The starting design was a nanobody of 118 residues directed at RimM, a ribosome maturation factor from Gammaproteobacteria. All structures and binding effects reported here were computed; none were measured.

Target sequence: MSAEEYLSVGQISGVFGIKGWVKVFSYTDPRENILAYSPWCLRKNDQIREFKVLAGRRQGAAVVAELEDLDDRDAAMALMGSEILIRRQQLPEPADGEYYWTDLIGLRVVNQAAMELGVVDHLLETGANDVVVVSDGQQERLIPFLMGQTILKVDTEKGCILVDWDADF

Starting nanobody: QVQLVETGGGLVQPGGSLKLSCAASGSHFNNYRYGWYRQAPGKQRELVATMNVNYKTYSEDSVKGRFTISRDNAKNTVYLQMNSLKPEDTAVYYCNAVNVFRRRGAYWGQGTQVTVSS

The two are predicted to dock like this:
Amino acid sequence: MSAEEYLSVGQISGVFGIKGWVKVFSYTDPRENILAYSPWCLRKNDQIREFKVLAGRRQGAAVVAELEDLDDRDAAMALMGSEILIRRQQLPEPADGEYYWTDLIGLRVVNQAAMELGVVDHLLETGANDVVVVSDGQQERLIPFLMGQTILKVDTEKGCILVDWDADF
Amino acid sequence: QVQLVETGGGLVQPGGSLKLSCAASGSHFNNYRYGWYRQAPGKQRELVATMNVNYKTYSEDSVKGRFTISRDNAKNTVYLQMNSLKPEDTAVYYCNAVNVFRRRGAYWGQGTQVTVSS
Repeated sequence: MSAEEYLSVGQISGVFGIKGWVKVFSYTDPRENILAYSPWCLRKNDQIREFKVLAGRRQGAAVVAELEDLDDRDAAMALMGSEILIRRQQLPEPADGEYYWTDLIGLRVVNQAAMELGVVDHLLETGANDVVVVSDGQQERLIPFLMGQTILKVDTEKGCILVDWDADF
Repeated sequence: QVQLVETGGGLVQPGGSLKLSCAASGSHFNNYRYGWYRQAPGKQRELVATMNVNYKTYSEDSVKGRFTISRDNAKNTVYLQMNSLKPEDTAVYYCNAVNVFRRRGAYWGQGTQVTVSS
């Protein structure tokens, strides 16, 4: 397998407890999203070993995880410094009507009148709903991410989002 | 984080070809989705072509069959091969990168001018 087959999501940074849990430094945002990418391919000294993630949680600035068939501290210590990789096809598909924020960033946004409103630059979390920030290079538009209301279709294959949003609003 | 520098723009006659390069510096080149956008005078920026982390590509209908996005992972570079150029392809072309694991905004290059004129 070439390096092109893997995405780097973190590094084993330590051990946690006596039952073989590991600490990880996650490159994902939020950090605990790394736990959703089971199995992990741990690379150390040009050797790759695959581990299923059984459990995990955020622990301060780090994430801690339980890996299948890894149940003592000495075995966990042997994995220190391993790069945590996943295969490209492991990127999870969202449930119907749900999308990862990173799947939305960079998409062009078009309204029902076929006017291009810009490109999704980032999202904002609110207590009620997420907001997509759409930039056309001159102004930003804040469009609530409400499937079936403001968001009519997300077409990741064509790289666009169809919205019910006036260009003047 | 990543920095993007586009090169390869210039003046070309209709029917000609250009190959744009987007050199990415930074770490984890493979973790990004890349795209090419363009902005003609007086028009909004528009998508030209994208390539996701699984190498699936998309091209806008107006350039389909004429423009091809590709990448060279050894050189950390994304390309846009532009063939059969038309005057309406005249624009500033921008490279874009989005880290698929992070919630930060898109990273953009400063652009390269392509002018198609006889």

Residues were numbered sequentially along each chain, not by an antibody scheme. In CDR1, the binder's Asn31 hydrogen-bonded to the target backbone at Ser8, and its Arg33 did so at Thr102 and Ile105. In CDR2, Val53 and Tyr55 engaged the target's Arg88. In CDR3, Phe101 lay among the target's Leu7, Val9, Thr28, Tyr37, Ile86 and Leu91, while Arg103 formed salt bridges with the target's Asp29 and Glu125. This design was the first baseline, and each step was compared with the baseline then current.

Introducing H28Y/V98I was predicted to raise binding to the target. The binder's His28 had rested against the target's Ser8 and Tyr27, and Tyr28 kept only the Ser8 contact. In CDR3, Val98 had touched the target's Ile105, whereas the longer Ile98 also reached Trp101 and Thr102. The pose shifted, adding a hydrogen bond from the binder's Asn30 to the target backbone at Tyr6, along with packing of its Leu47 and Val53 against the target's Gly106 and Leu91, respectively. Fuller nonpolar packing plausibly helped, though neither substitution was tested alone. The variant became the baseline.

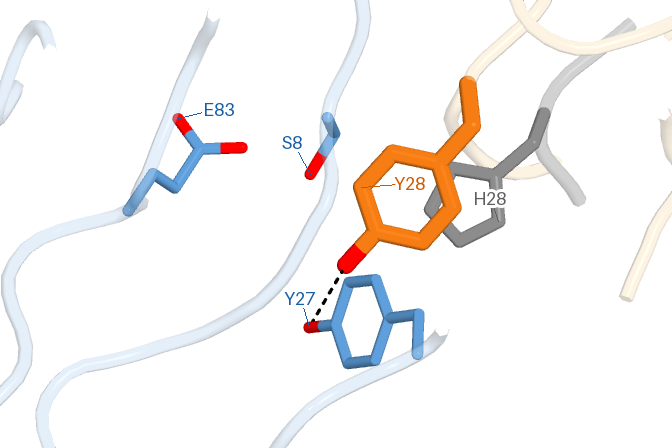
H28Y near the target's Ser8, Tyr27 and Glu83, with the old side chain gray, the new one orange and target residues blue. The close-ups each come from a single predicted structure, whose polar contacts are dashed; the text counts only contacts that most of the models share.

The V53E/R103S variant seemed, by prediction, to bind far less strongly than the baseline. The binder's Val53 had lain against the target's Leu7 and Leu91, and its Arg103 had paired with the target's Glu125 and Asp130 in the shifted pose. The variant could not be placed reliably, so its contacts were unknown. A carboxylate beside leucines would be costly to strip of water, and serine could not keep the salt bridges, but the pairing left the cause open.

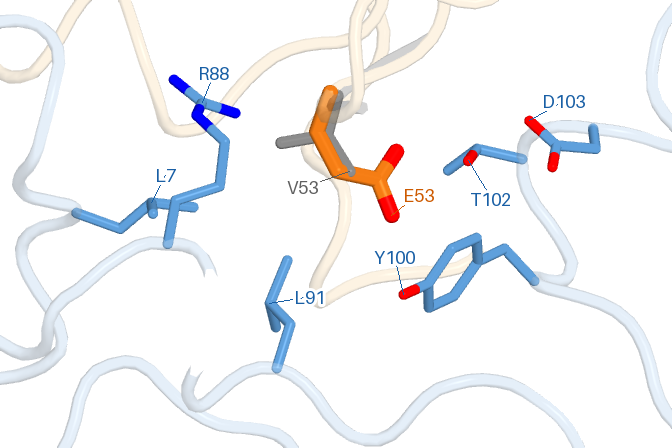
V53E laid onto the baseline pose, near the target's Leu7, Arg88 and Leu91.

In terms of predicted binding, the N31S/N54Y variant was impaired. Its position on the target was uncertain. In the baseline, the binder's Asn31 bonded to the target backbone at Ser8, and its Asn54 in CDR2 bonded to the target's Tyr100. Serine may have been too short to reach the strand, and tyrosine put a large ring where a small amide had been. Either could have contributed.

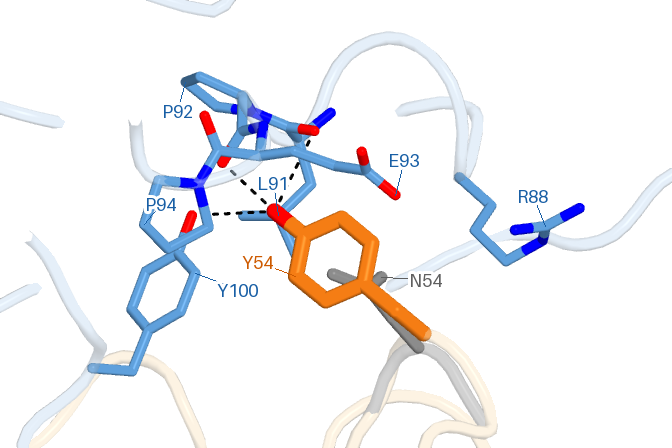
N54Y beside the target's Leu91, Pro92, Glu93, Pro94 and Tyr100.

With N54S/Y55E, modelled binding was likely to be much poorer. No dependable pose emerged. The binder's Tyr55 had both stacked against and hydrogen-bonded to the target's Arg88. Glutamate might in principle pair with that arginine, but it lacks the ring's broad surface and would add charge near the target's acidic N-terminus. Serine at binder position 54 may also have fallen short of the target's Tyr100.

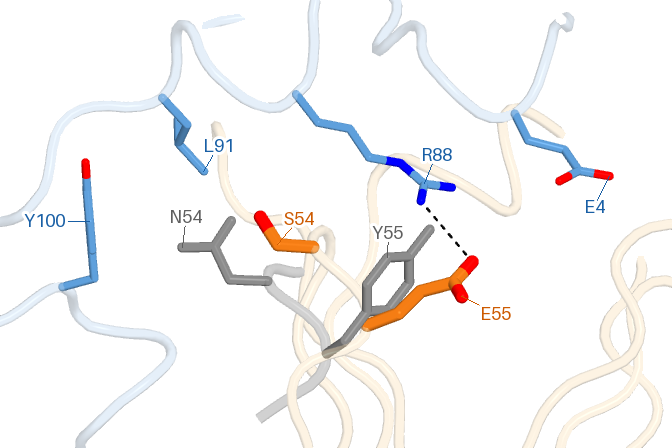
N54S/Y55E with the target's Glu4, Arg88, Leu91 and Tyr100.

Introducing N52K/N54K lowered predicted binding. The binder's Asn52 had hydrogen-bonded to the target's Asp103, but Lys52 only grazed Asp103 and Thr156. Lys54 gave up the bond to the target's Tyr100 and instead lay against Gln89, bonded to the Leu91 backbone and formed a salt bridge with Glu93. Other contacts appeared, including a salt bridge from the binder's Arg103 to the target's Asp29. However, the binder's Arg33, Leu47 and Ile98 lost their packing on the target's Thr102, Gly106 and Trp101, respectively. The new charge pairs apparently did not make up for a looser fit around that helix.

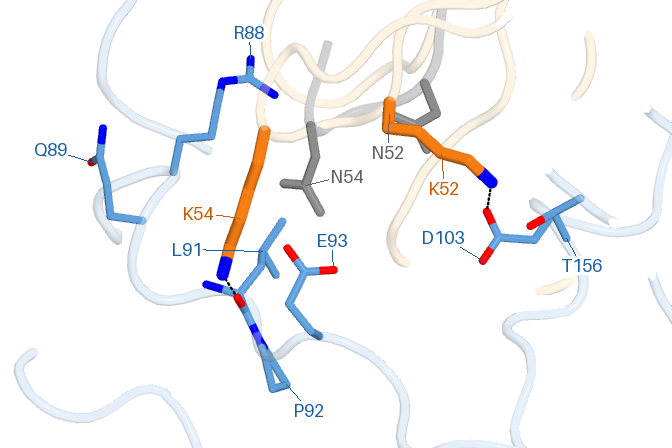
N52K/N54K with the target's Gln89, Leu91, Glu93, Asp103 and Thr156.

The N54F/K56R variant appeared in the models to bind far more strongly than the baseline. Where the binder's Asn54 had offered a hydrogen bond to the target's Tyr100, Phe54 spread across Leu91, Pro92, Glu93, Pro94 and Tyr100. Leucine, proline and tyrosine present a largely nonpolar surface well suited to a flat ring. The binder's Lys56 had made no lasting contact, whereas Arg56 formed a salt bridge with the target's Glu93. The binder's Val100 also settled against the target's Tyr100, although its Val53 and Tyr55 lost their hydrogen bonds to the target's Arg88.

Both new side chains engaged the target, so the credit could not be divided. The earlier setback with the similar Tyr54 may have come from its hydroxyl or from the accompanying N31S. N54F/K56R was carried forward.

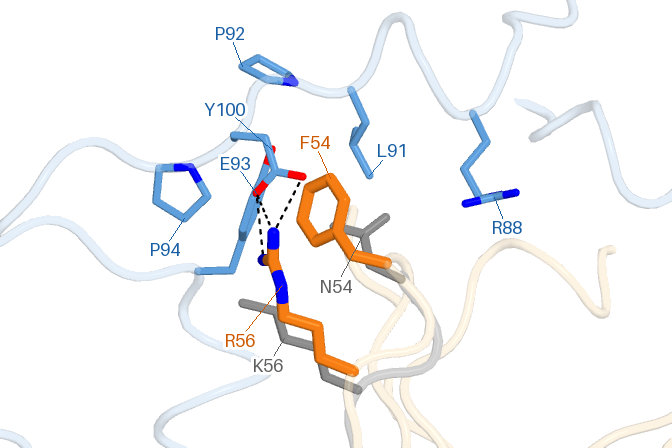
N54F/K56R along the target's Leu91, Pro92, Glu93, Pro94 and Tyr100.

Binding-wise, the Y34H/R103A variant was predicted to be improved. Neither Tyr34 nor His34 in the binder's CDR1 touched the target consistently, so contacts did not explain any effect there. Ala103 gave up the salt bridges to the target's Glu125 and Asp130 and sat against its Trp101. The binder's neighboring Arg104 gained a salt bridge with the target's Asp29, and its Val53 and Tyr55 recovered their bonds to the target's Arg88. Arg103 was thus dispensable here, perhaps because Arg104 could serve the acidic patch. This also cast suspicion on V53E in the earlier V53E/R103S result. The variant became the baseline.

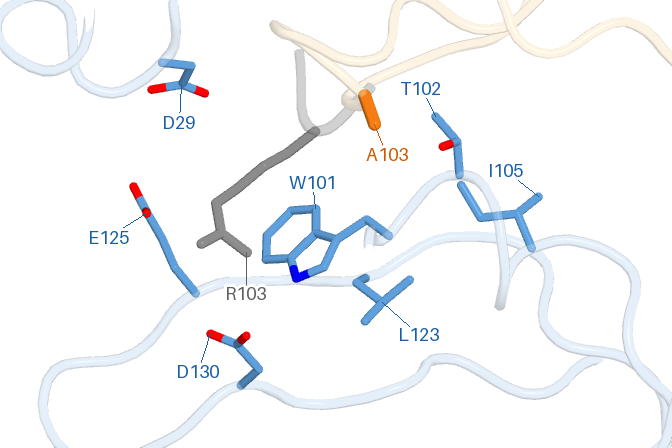
R103A near the target's Asp29, Trp101, Glu125 and Asp130.

With N31Q/R56N, binding was expected to be far poorer. The models gave no trustworthy placement. Glutamine kept the amide of the binder's Asn31 but extended it by a carbon, possibly spoiling the bond to the target backbone at Ser8. Asparagine at binder position 56 was too short and uncharged to reproduce the salt bridge with the target's Glu93.

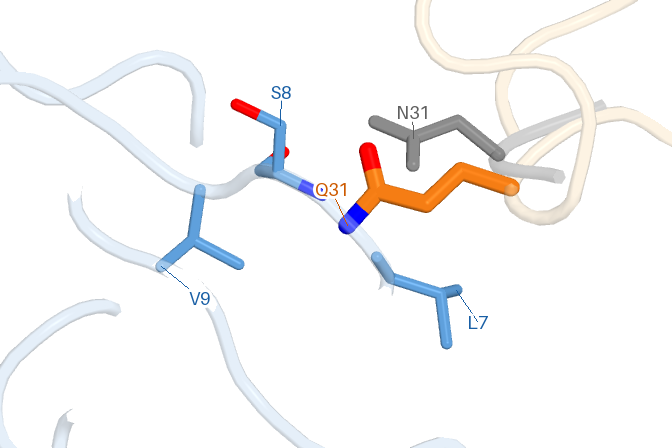
N31Q laid onto the baseline pose, beside the target's Leu7, Ser8 and Val9.

Introducing R33L/Y55K sharply lowered predicted binding. The pose became uncertain. The binder's Arg33 had bonded to the target backbone at Thr102 and Ile105, which a leucine side chain cannot do. Its Tyr55 by now packed against and bonded to both Glu5 and Arg88 of the target. Lysine removed the ring and would bring a positive charge toward that arginine.

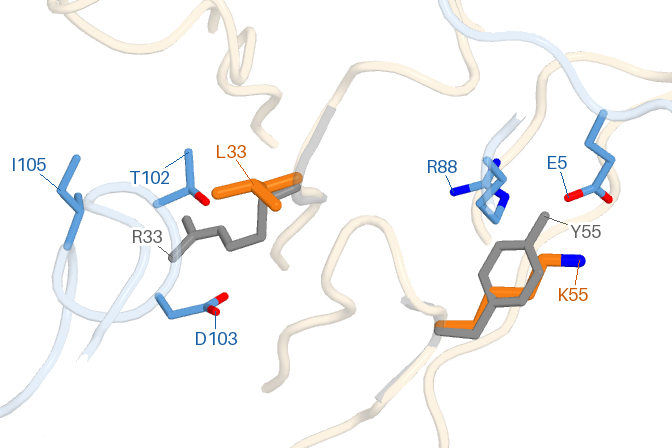
R33L/Y55K laid onto the baseline pose, with the target's Glu5, Arg88, Thr102 and Ile105.

The R33K/R104T variant seemed, in the calculations, to bind much less strongly than the baseline. It found no well-defined pose. Lysine kept the charge of the binder's Arg33 but not its planar guanidinium, which can span separate backbone carbonyls. Threonine removed the salt bridges from the binder's Arg104 to the target's Asp29 and Glu125, which may have mattered more with Arg103 already gone.

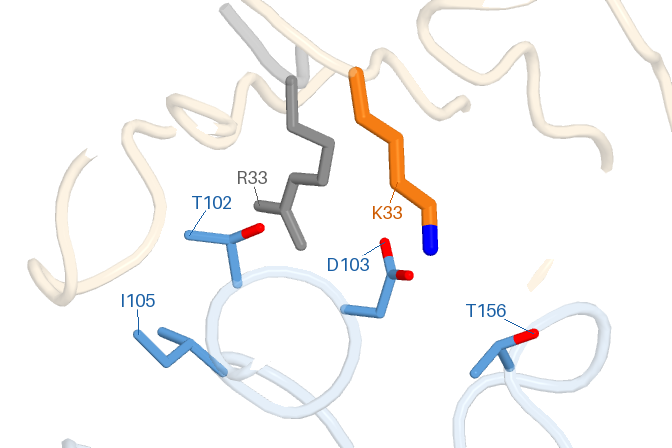
R33K beside the target's Thr102, Asp103, Ile105 and Thr156.

Computed binding of the N52G/F54I variant was severely impaired. Its contacts could not be assigned. Glycine removed the side chain through which the binder's Asn52 met the target's Asp103, and may have loosened CDR2. Isoleucine kept binder position 54 nonpolar, but its branched shape probably covered the target's Leu91, Pro94 and Tyr100 less fully than the ring.

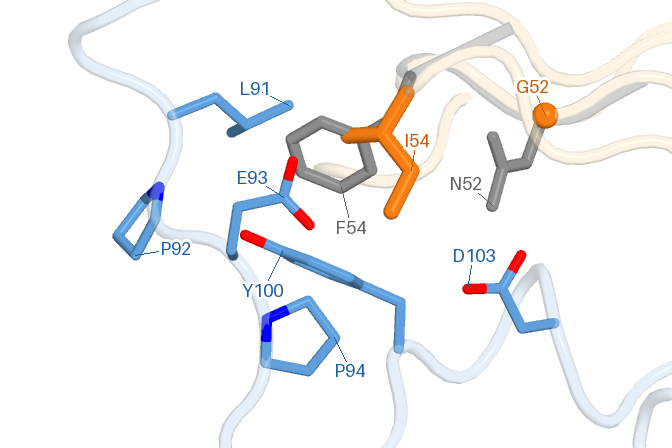
N52G/F54I laid onto the baseline pose, with the target's Leu91, Pro94, Tyr100 and Asp103.

With N31I/N52S, predicted binding was far poorer. No credible pose was obtained. Isoleucine at binder position 31 had no polar group for the target backbone at Ser8, and serine at position 52 may not have reached the target's Asp103. Together with the lysine and glycine variants, this suggested that position 52 suited a mid-sized amide.

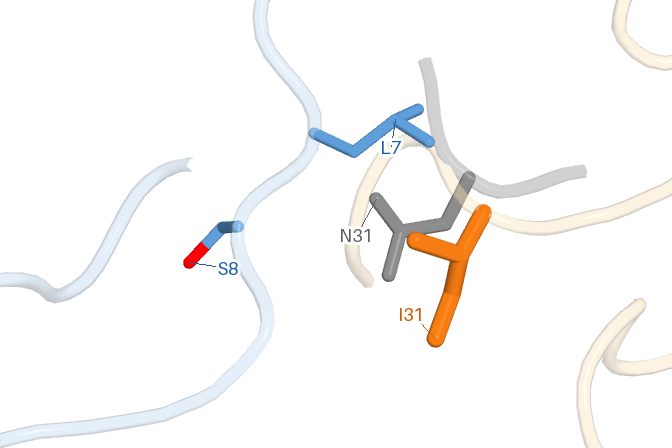
N31I next to the target's Leu7 and Ser8.

Introducing Y55D/F101S was predicted to lower binding greatly. The binder no longer took up a reliable position. Its Phe101 had filled the mostly hydrophobic pocket around the target's Leu7, Val9, Tyr37 and Ile86, which serine would leave largely empty. Aspartate at binder position 55 removed the ring from the target's Arg88 and would sit near the like-charged Glu5.

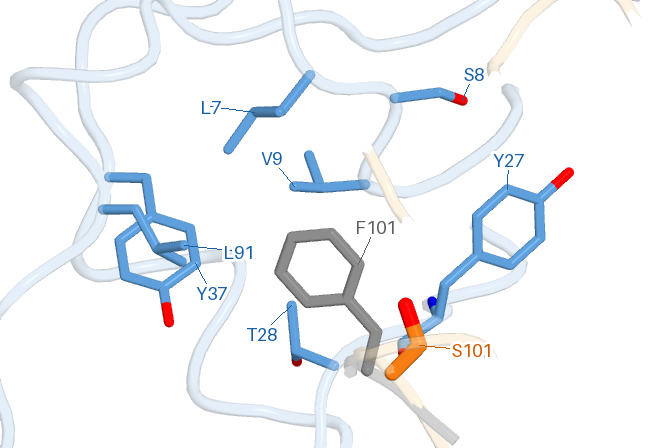
F101S among the target's Leu7, Val9, Thr28, Tyr37 and Leu91.

The N31Y/R104H variant appeared by prediction to bind far less strongly than the baseline. Its pose was unresolved. Tyrosine at binder position 31 was probably too bulky to bond to the target's Ser8 backbone as asparagine had. Histidine at binder position 104, shorter than arginine and mostly neutral, was a poor partner for the target's Asp29 and Glu125.

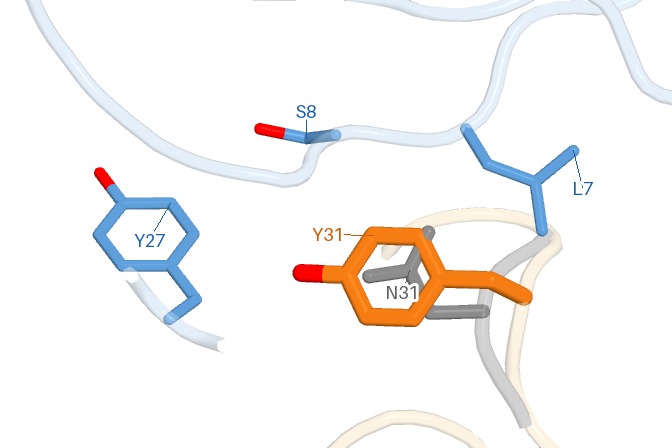
N31Y laid onto the baseline pose, near the target's Leu7, Ser8 and Tyr27.

Binding-wise, the Y28V/V100P variant was modelled as heavily impaired. It could not be positioned with any certainty. In this baseline, the binder's Tyr28 lay against the target's Ser8 and Tyr27 and hydrogen-bonded to the latter, and valine lacked both the reach and the hydroxyl. The binder's Val100 had touched the target's Tyr100, and proline there may have distorted CDR3 just ahead of Phe101.

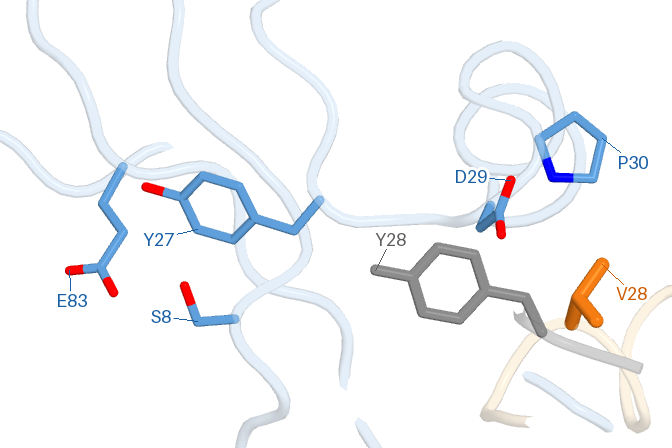
Y28V with the target's Ser8, Tyr27, Asp29 and Glu83.

The best design overall carried H28Y/Y34H/N54F/K56R/V98I/R103A. It was predicted to bind far better than the starting design, with a confidently modelled interface.

Final nanobody: QVQLVETGGGLVQPGGSLKLSCAASGSYFNNYRHGWYRQAPGKQRELVATMNVFYRTYSEDSVKGRFTISRDNAKNTVYLQMNSLKPEDTAVYYCNAINVFRARGAYWGQGTQVTVSS

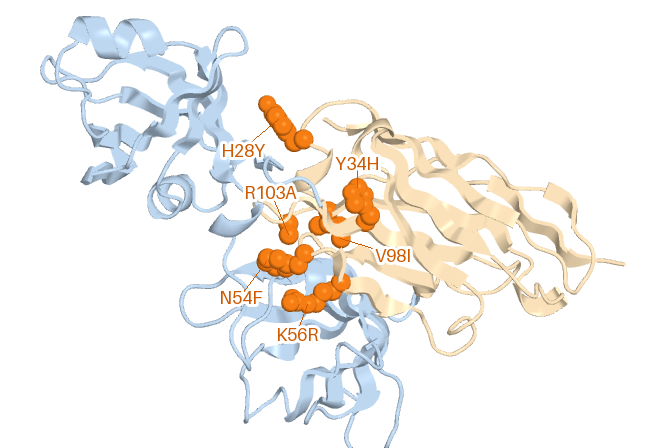
The final complex, with the target pale blue, the binder pale orange and the side chains that differ from the start as orange spheres.

Because substitutions always came in pairs, the preferences at single positions remained inferences. The predictions favored aromatic rings on the binder: Phe101 in the pocket by the target's Leu7, Phe54 over its Leu91, Pro94 and Tyr100, Tyr55 against its Glu5 and Arg88, and Tyr28 by its Tyr27. They favored aliphatic side chains at binder positions 53, 98 and 100, and accepted a small alanine at 103 against the target's Trp101.

Among polar residues, they favored the binder's Asn31 for the target's Ser8 backbone, Asn52 for its Asp103, and Arg33 for its backbone at Thr102 and Ile105. The binder's Arg56 suited the target's Glu93, and its Arg104 suited the target's Asp29 and Glu125. The predictions argued against charge at binder positions 52 to 55, against shrinking the aromatic rings, and against replacing these asparagines and arginines, even with close relatives.